# Substitutions in a helical minibinder against a SpoIIAA-like protein

## The site and the starting design

The target was a SpoIIAA-like protein from Alphaproteobacteria. Its binding site poses a mixed chemical problem: leucines, a methionine and two tryptophans offer a nonpolar surface, while arginines and a lysine among them carry positive charge. A binder must cover the first without leaving the second unanswered. All structures and binding effects reported here are computed predictions, not measurements.

Target sequence: MFTETLKDHDDVIGIVCEGKLTEDDMERMHALLHERLALVDKPGLVVDLTGFDGYEDLSALREDMQMDTAHRNDFSRIAVVGDRKWMEWGTSLANALARSEMQWFDAGEAEAAKEWARHR

Starting binder sequence: SKEELEKELEEAKKDMMETMEIINKIEEEMDEDDEELEEILKEIFFKKYKKLLITYYQYLKNQ

The two are predicted to dock like this:
Amino acid sequence: MFTETLKDHDDVIGIVCEGKLTEDDMERMHALLHERLALVDKPGLVVDLTGFDGYEDLSALREDMQMDTAHRNDFSRIAVVGDRKWMEWGTSLANALARSEMQWFDAGEAEAAKEWARHR
Amino acid sequence: SKEELEKELEEAKKDMMETMEIINKIEEEMDEDDEELEEILKEIFFKKYKKLLITYYQYLKNQ
């Protein structure tokens, strides 16, 4: 399941992932991002993975990979918030490979993550 | 071939998901100060993730 946060902002998009993400969750998330990207050029993105427990199946993972590839240049900054070491490792590798700037934030630093993602 | 790349991609996705689940379970039980175990898990994670990305881009190139 995912939840949109920061709905009152137009320069940053917030999402919180909880439990295992399904293919439906990823499709709805992709539709949300596509809708918001049609309204604002290169917004920031905050992804909170603190409650994230992986993907329900391979279809969910495939949809996430398609979304990530389609939109890898569409954000100014991507802040990743979480509390697991493998999440930080993944952020570090993605930052080395991405054309968007990505940064890891520990759980409890969500406000800093939001402000960092909004600034250019 | 396209069929071989698609099969390799499915296997790489499954392998990545299994690896994340195993690492997550190990991290729940491991000592946070066990730097040797952490480095081993990190190496495994990076190896699997890089393989997934390489296979995915090869698949896209043949679409």

The nonpolar part of the target site comprises Leu58, Leu61, Met65, Trp86, Trp89, Leu93 and Leu97. Arg62, Arg84 and Lys85 supply the charge. The binder is a 63-residue minibinder whose two helices are joined by a loop. No pose of the starting complex was predicted with confidence, so its contacts could not be assigned. Each step below was compared with the current lead, the best design up to that point.

## Step 1: M17S/E38D/K42M/Y57L

M17S on binder helix 1 was combined with E38D, K42M and Y57L on helix 2, and the result was inferior by the score. The lead was unchanged. The substitutions replaced a nonpolar side chain with a small polar one, shortened an acid, exchanged a positive charge for a nonpolar chain and removed an aromatic ring. Neither design had a reliable pose, so the contacts cannot explain the drop.

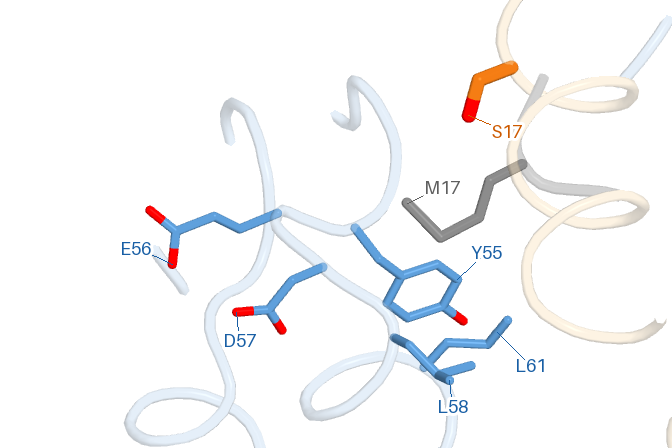
Close-up of M17S, with the old side chain in gray, the new one in orange and target residues Tyr55, Glu56, Asp57, Leu58 and Leu61 in blue. These views use one predicted model apiece and draw its polar contacts as dashes; the description keeps to bonds found in a majority of the models.

## Step 2: E27R/L52I

E27R on helix 1 and L52I on helix 2 were tested together, and computed binding went down. The starting design remained the current lead. E27R reversed a charge, whereas L52I only changed the shape of a nonpolar side chain. With no trustworthy pose before or after, the loss cannot be assigned to either one.

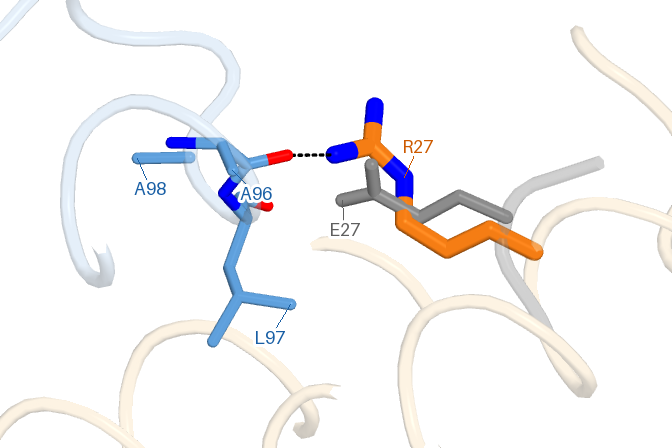
Close-up of E27R, with the old binder laid onto the new pose and target residues Ala96, Leu97 and Ala98 drawn.

## Step 3: K13M/E27Q

K13M and E27Q, both on helix 1, were far superior by the score and became the current lead. A confident interface now appeared. Met13 lay against target Leu58, Leu61, Arg62 and Met65, and Gln27 rested on target Lys85. A plausible reason is that uncharged, flexible methionine suits this largely nonpolar patch better than lysine does. The two substitutions were not separated.

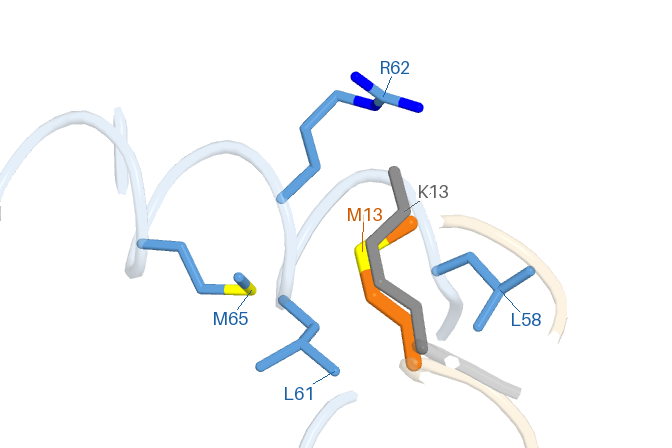
Close-up of K13M, with target residues Leu58, Leu61, Arg62 and Met65 drawn.

## Step 4: K14Y/M17F/K50E

K14Y and M17F on helix 1, with K50E on helix 2, caused a large fall in computed binding, and the lead from step 3 was kept. Tyr14 made firmer contact with target Leu58 than Lys14 had. Met17, however, had touched Tyr55, Asp57, Leu58 and Leu61, and Phe17 kept only Tyr55. Lys50 had covered Leu93; Glu50 made no steady contact. Met13 also lost Met65. The rigid ring at position 17 may have fitted poorly beside the leucines, but the step does not isolate it.

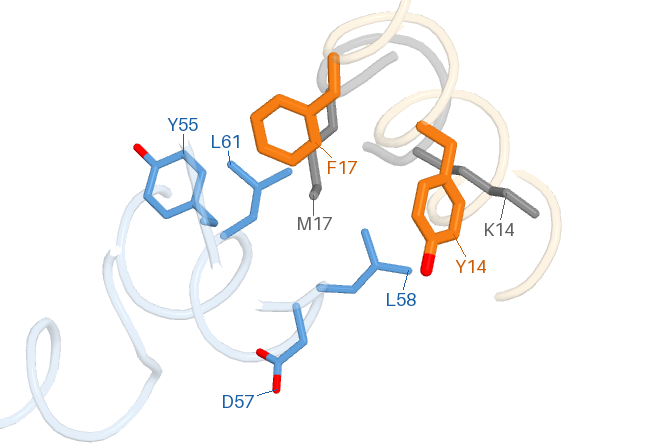
Close-up of M17F and K14Y, with target residues Tyr55, Asp57, Leu58 and Leu61 drawn.

## Step 5: L9F/N24D/Y49F

L9F and N24D on helix 1 and Y49F on helix 2 raised computed binding, and all three were carried forward. Leu9 had only grazed target Arg62 and Met65, while Phe9 packed against both. Asn24 had a hydrogen bond to Trp86; Asp24 kept one and added a salt bridge with Arg84. Phe49 held the contact with Leu93 without the tyrosine hydroxyl. The gain came despite the loss of a salt bridge between binder Glu6 and Arg62 and of Met13's contact with Met65. Opposite charges at Asp24 and Arg84 offer one likely contribution.

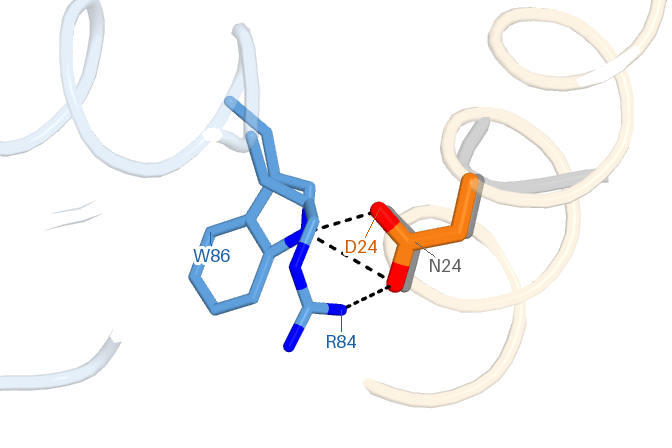
Close-up of N24D, with target residues Arg84 and Trp86 drawn.

## Step 6: E10G/F46I/K50E

E10G on helix 1, with F46I and K50E on helix 2, left computed binding about level, so the lead did not change. Glu10 had formed a salt bridge with target Arg62, and Gly10 only grazed Leu58. Ile46 kept Leu93 but gave up Trp89, and Glu50 again lost Leu93. These losses would suggest a weaker interface, and the contacts do not show what offset them. The flat result also makes K50E an unlikely sole cause of the large drop in step 4.

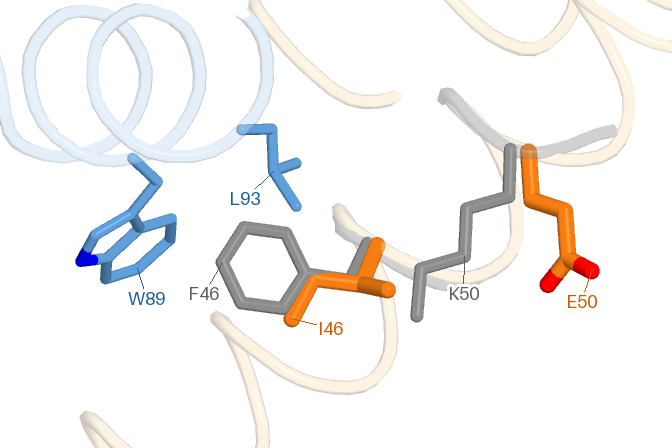
Close-up of F46I and K50E, with target residues Trp89 and Leu93 drawn.

## Step 7: K14E/E32L

K14E on helix 1 and E32L in the loop produced no real change by the score, and neither was retained. Glu14 still lay against target Leu58, as Lys14 had. Leu32 packed on Lys85, which Glu32 had scarcely reached, but binder Glu38 lost its own packing there. That exchange may account for the level result.

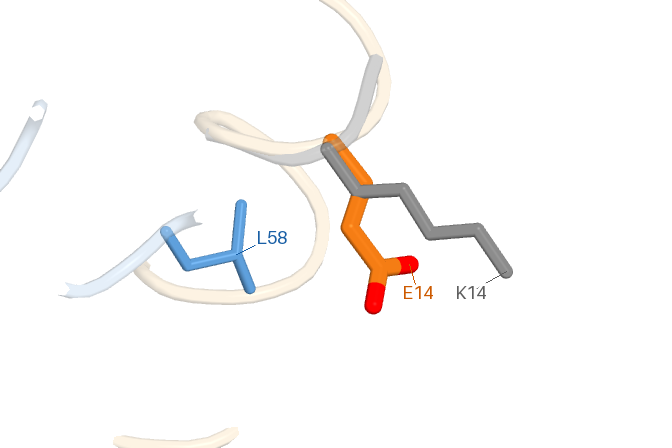
Close-up of K14E, with target residue Leu58 drawn.

## Step 8: F9W/M13F

F9W and M13F, neighboring positions on one face of helix 1, were inferior by the score, leaving the lead from step 5 in place. Trp9 kept target Arg62 and gained Leu58 and Leu61, but lost Met65. Phe13 kept both leucines, gained Tyr55 and Asp57, and lost Arg62. Nearby, Glu10 lost its salt bridge with Arg62, and Met17 lost Asp57 and Leu61. The added aromatic bulk probably displaced these neighbors, so new contacts came at the expense of old ones.

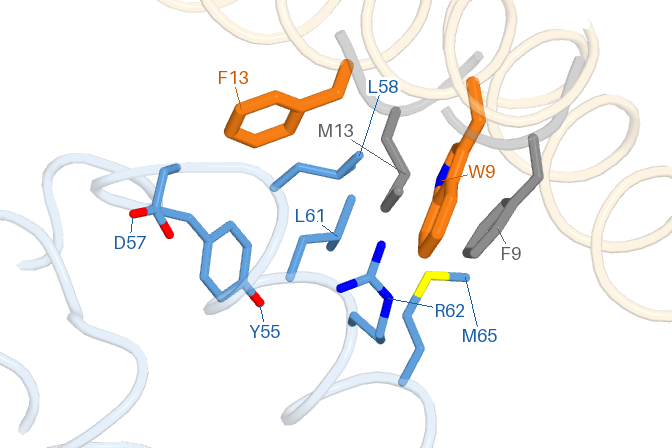
Close-up of M13F and F9W, with target residues Tyr55, Asp57, Leu58, Leu61, Arg62 and Met65 drawn.

## Step 9: F9V/M13I/D24W/E38I

F9V, M13I and D24W on helix 1 and E38I on helix 2 sent computed binding sharply down, and the lead stood. No confident pose survived. In the lead, Phe9 and Met13 covered the Leu58 to Met65 patch, Asp24 paired with Arg84 and bonded to Trp86, and Glu38 formed a salt bridge with Lys85. Removing two acids that faced basic target residues is a reasonable suspect, though the shorter side chains at 9 and 13 changed at the same time.

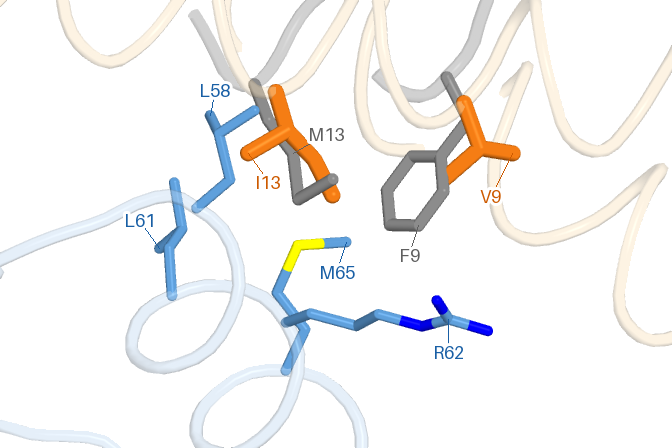
Close-up of M13I and F9V, with target residues Leu58, Leu61, Arg62 and Met65 drawn.

## Step 10: M20L/F45L

M20L on helix 1 and F45L on helix 2 lowered computed binding and were not adopted. Leu20 kept target Trp86 but lost Tyr55. Phe45 had covered Trp86, Trp89 and Gly90, whereas Leu45 reached only Trp89. Binder Ile23 also lost Trp89, and the Gln27 side chain lost its hydrogen bonds to the backbone of Asp83 and Lys85. Leucine is smaller than phenylalanine and has no ring, which may have left the tryptophans less well covered.

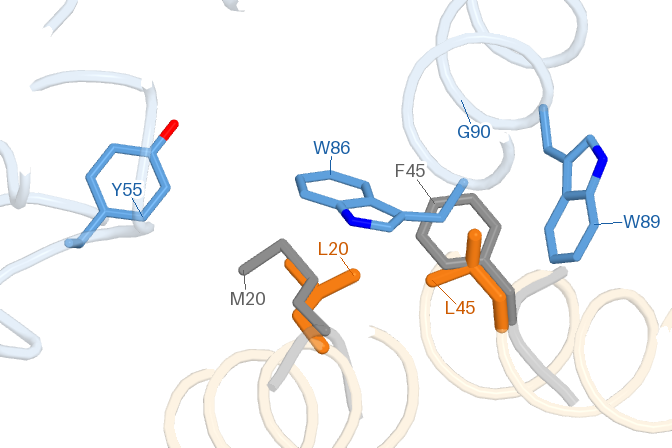
Close-up of F45L and M20L, with target residues Tyr55, Trp86, Trp89 and Gly90 drawn.

## Step 11: M16F/M17I/M20A/F46L

M16F, M17I and M20A on helix 1, together with F46L on helix 2, were superior by the score and formed the new current lead. Phe16 only grazed target Leu61 and Trp86, where Met16 had no steady contact. Ile17 kept Leu61 but gave up Tyr55, Asp57 and Leu58; Ala20 kept Trp86 but not Tyr55. Leu46 retained both Trp89 and Leu93. Contacts were mostly lost, so they do not explain the gain, and no single substitution can be credited.

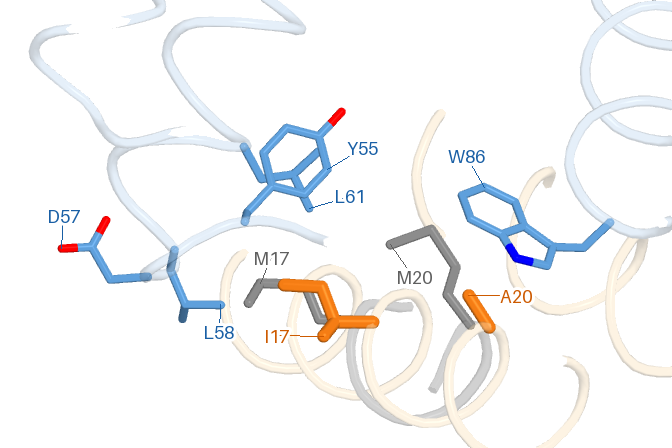
Close-up of M17I and M20A, with target residues Tyr55, Asp57, Leu58, Leu61 and Trp86 drawn.

## Step 12: F9M/M13I/D24Q/K42Q

F9M, M13I and D24Q on helix 1, with K42Q on helix 2, cut computed binding heavily, and the lead from step 11 remained. The pose shifted. Met9 kept target Met65 but lost Arg62, while Ile13 kept Leu61 and Met65 but lost Leu58 and Arg62. Gln24 still touched Arg84, without the salt bridge or the bond to Trp86. Gln42 held Trp89 as Lys42 had. Neutral glutamine cannot replace aspartate's charge, a likely part of the loss.

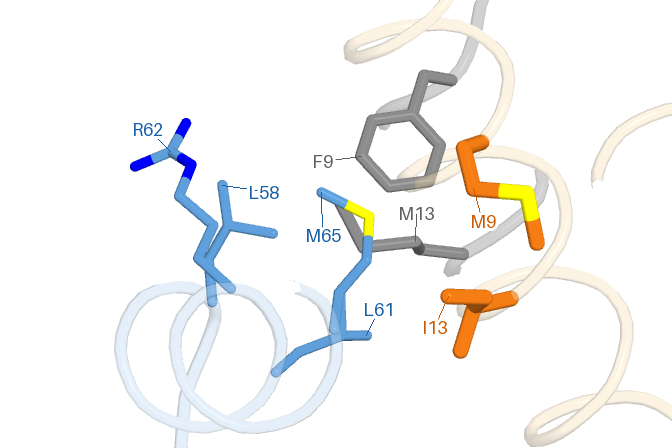
Close-up of M13I and F9M, with target residues Leu58, Leu61, Arg62 and Met65 drawn.

## Step 13: F9L/D24Y/K42Y

F9L and D24Y on helix 1 and K42Y on helix 2 were far inferior by the score, and none was kept. Leu9 barely reached target Arg62 and lost Met65. Tyr24 lay on Arg84 but lost both the salt bridge and the bond to Trp86. Tyr42 still covered Trp89. The Gln27 bonds to the target backbone disappeared as well. As in step 12, loss of the negative charge at position 24 is a probable contributor.

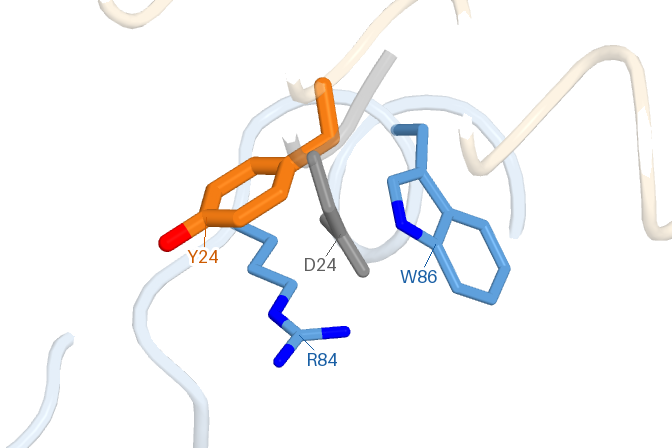
Close-up of D24Y, with target residues Arg84 and Trp86 drawn.

## Step 14: E43K/L53I

E43K and L53I, both on helix 2, made little difference to computed binding, and the lead was retained. Position 43 had no steady target contact with either charge. Leu53 had lightly touched Met65 and Leu97; Ile53 lightly touched Leu93 and Leu97. Such marginal contacts fit the level score.

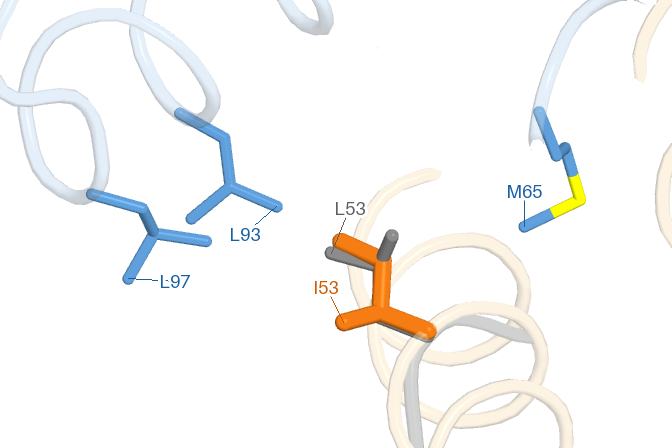
Close-up of L53I, with target residues Met65, Leu93 and Leu97 drawn.

## Step 15: I17W/I23F/L46K

I17W and I23F on helix 1, with L46K on helix 2, reduced computed binding, so the lead held. Trp17 left target Leu61 for Phe52, Gly54, Tyr55 and Trp86. Phe23 kept Trp86 and Trp89. Lys46 kept Leu93 but lost Trp89, and binder Phe49 and Lys50 lost Gly90 and Leu93 respectively. A charged lysine is probably less suited than leucine to this nonpolar surface, although the large Trp17 may also have contributed.

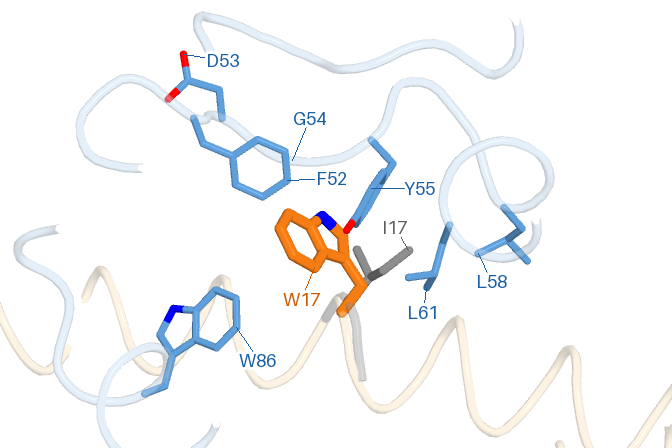
Close-up of I17W, with target residues Phe52, Asp53, Gly54, Tyr55, Leu58, Leu61 and Trp86 drawn.

## Step 16: L5A/L53I/I54K

L5A on helix 1, with L53I and I54K on helix 2, was about equal by the score and was not carried forward. Positions 5 and 54 had no steady target contact before or after, and Ile53 again made only light contacts. Elsewhere, Glu10 lost its salt bridge with Arg62, while Tyr57 gained a hydrogen bond to Arg72 and Tyr59 packed on Arg62. These changes may have roughly cancelled.

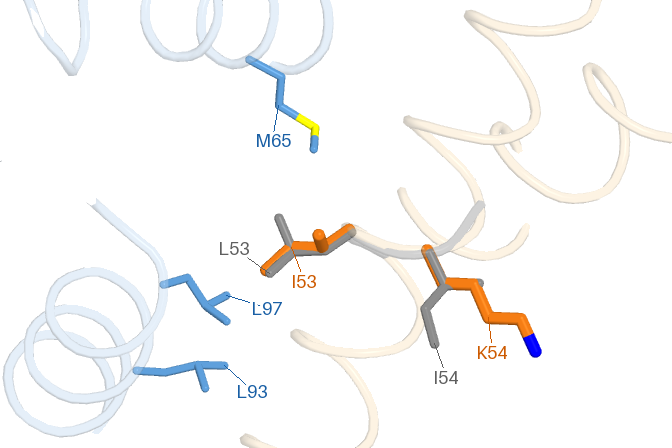
Close-up of L53I and I54K, with target residues Met65, Leu93 and Leu97 drawn.

## Step 17: K42E/F49N

K42E and F49N, both on helix 2, left computed binding essentially unchanged, and the lead was not replaced. Glu42 still packed on target Trp89. Asn49 kept Leu93 but lost Gly90, which Phe49 had also covered. The retained contacts are consistent with the small effect.

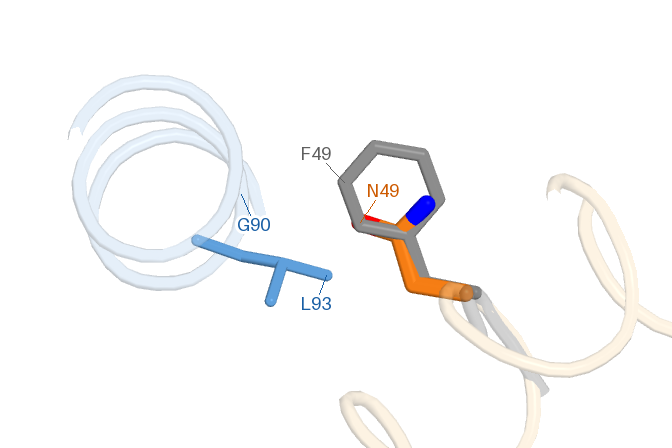
Close-up of F49N, with target residues Gly90 and Leu93 drawn.

## The final design

The best design overall was the lead from step 11, which combines the substitutions accepted in steps 3, 5 and 11. It was far superior to the starting design by the score, and its predicted interface is confident.

Final binder sequence: SKEELEKEFEEAMKDFIETAEIIDKIQEEMDEDDEELEEILKEIFLKKFKKLLITYYQYLKNQ

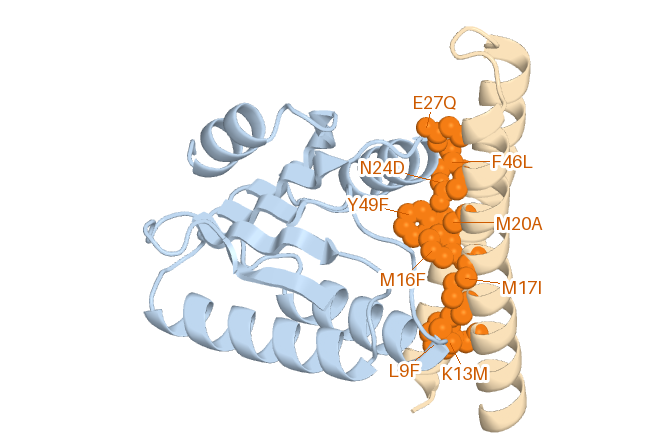
The whole final complex, with the target in pale blue, the binder in pale orange and the side chains that differ from the start as orange spheres.

## What this target wants from a binder

The predictions favor a nonpolar face on helix 1 against target Leu58, Leu61, Arg62 and Met65. Phenylalanine at position 9 and methionine at 13 served best. Every replacement tried at either position accompanied a loss, though always alongside other changes. Position 17 favored isoleucine within a successful group; serine, phenylalanine and tryptophan all appeared in poorer designs.

Charge matters at the edge. Aspartate at position 24 pairs with Arg84 and bonds to Trp86, and the designs with tryptophan, glutamine or tyrosine there all fell far behind, again in combination. Glutamate at 38 faces Lys85 and is best kept, since neither aspartate nor isoleucine came with a gain. Glutamine at 27 can bond to the target backbone, whereas arginine there accompanied a loss.

On helix 2, phenylalanine at 45 and leucine at 46 cover the Trp86, Trp89 and Leu93 surface. The predictions advise against trimming the former or placing lysine at the latter, with the caution that neither was tested alone. Positions 14, 42, 49 and 50 are less clear: each tolerated a change in at least one level result, though some changes at 14, 42 and 50 also appeared in poorer designs. Position 53 accepted isoleucine twice with little effect.

The broader lesson is to match nonpolar surface with well-fitted nonpolar side chains, answer the basic residues with acids, and avoid adding bulk merely to gain contacts. More contacts did not always mean stronger predicted binding.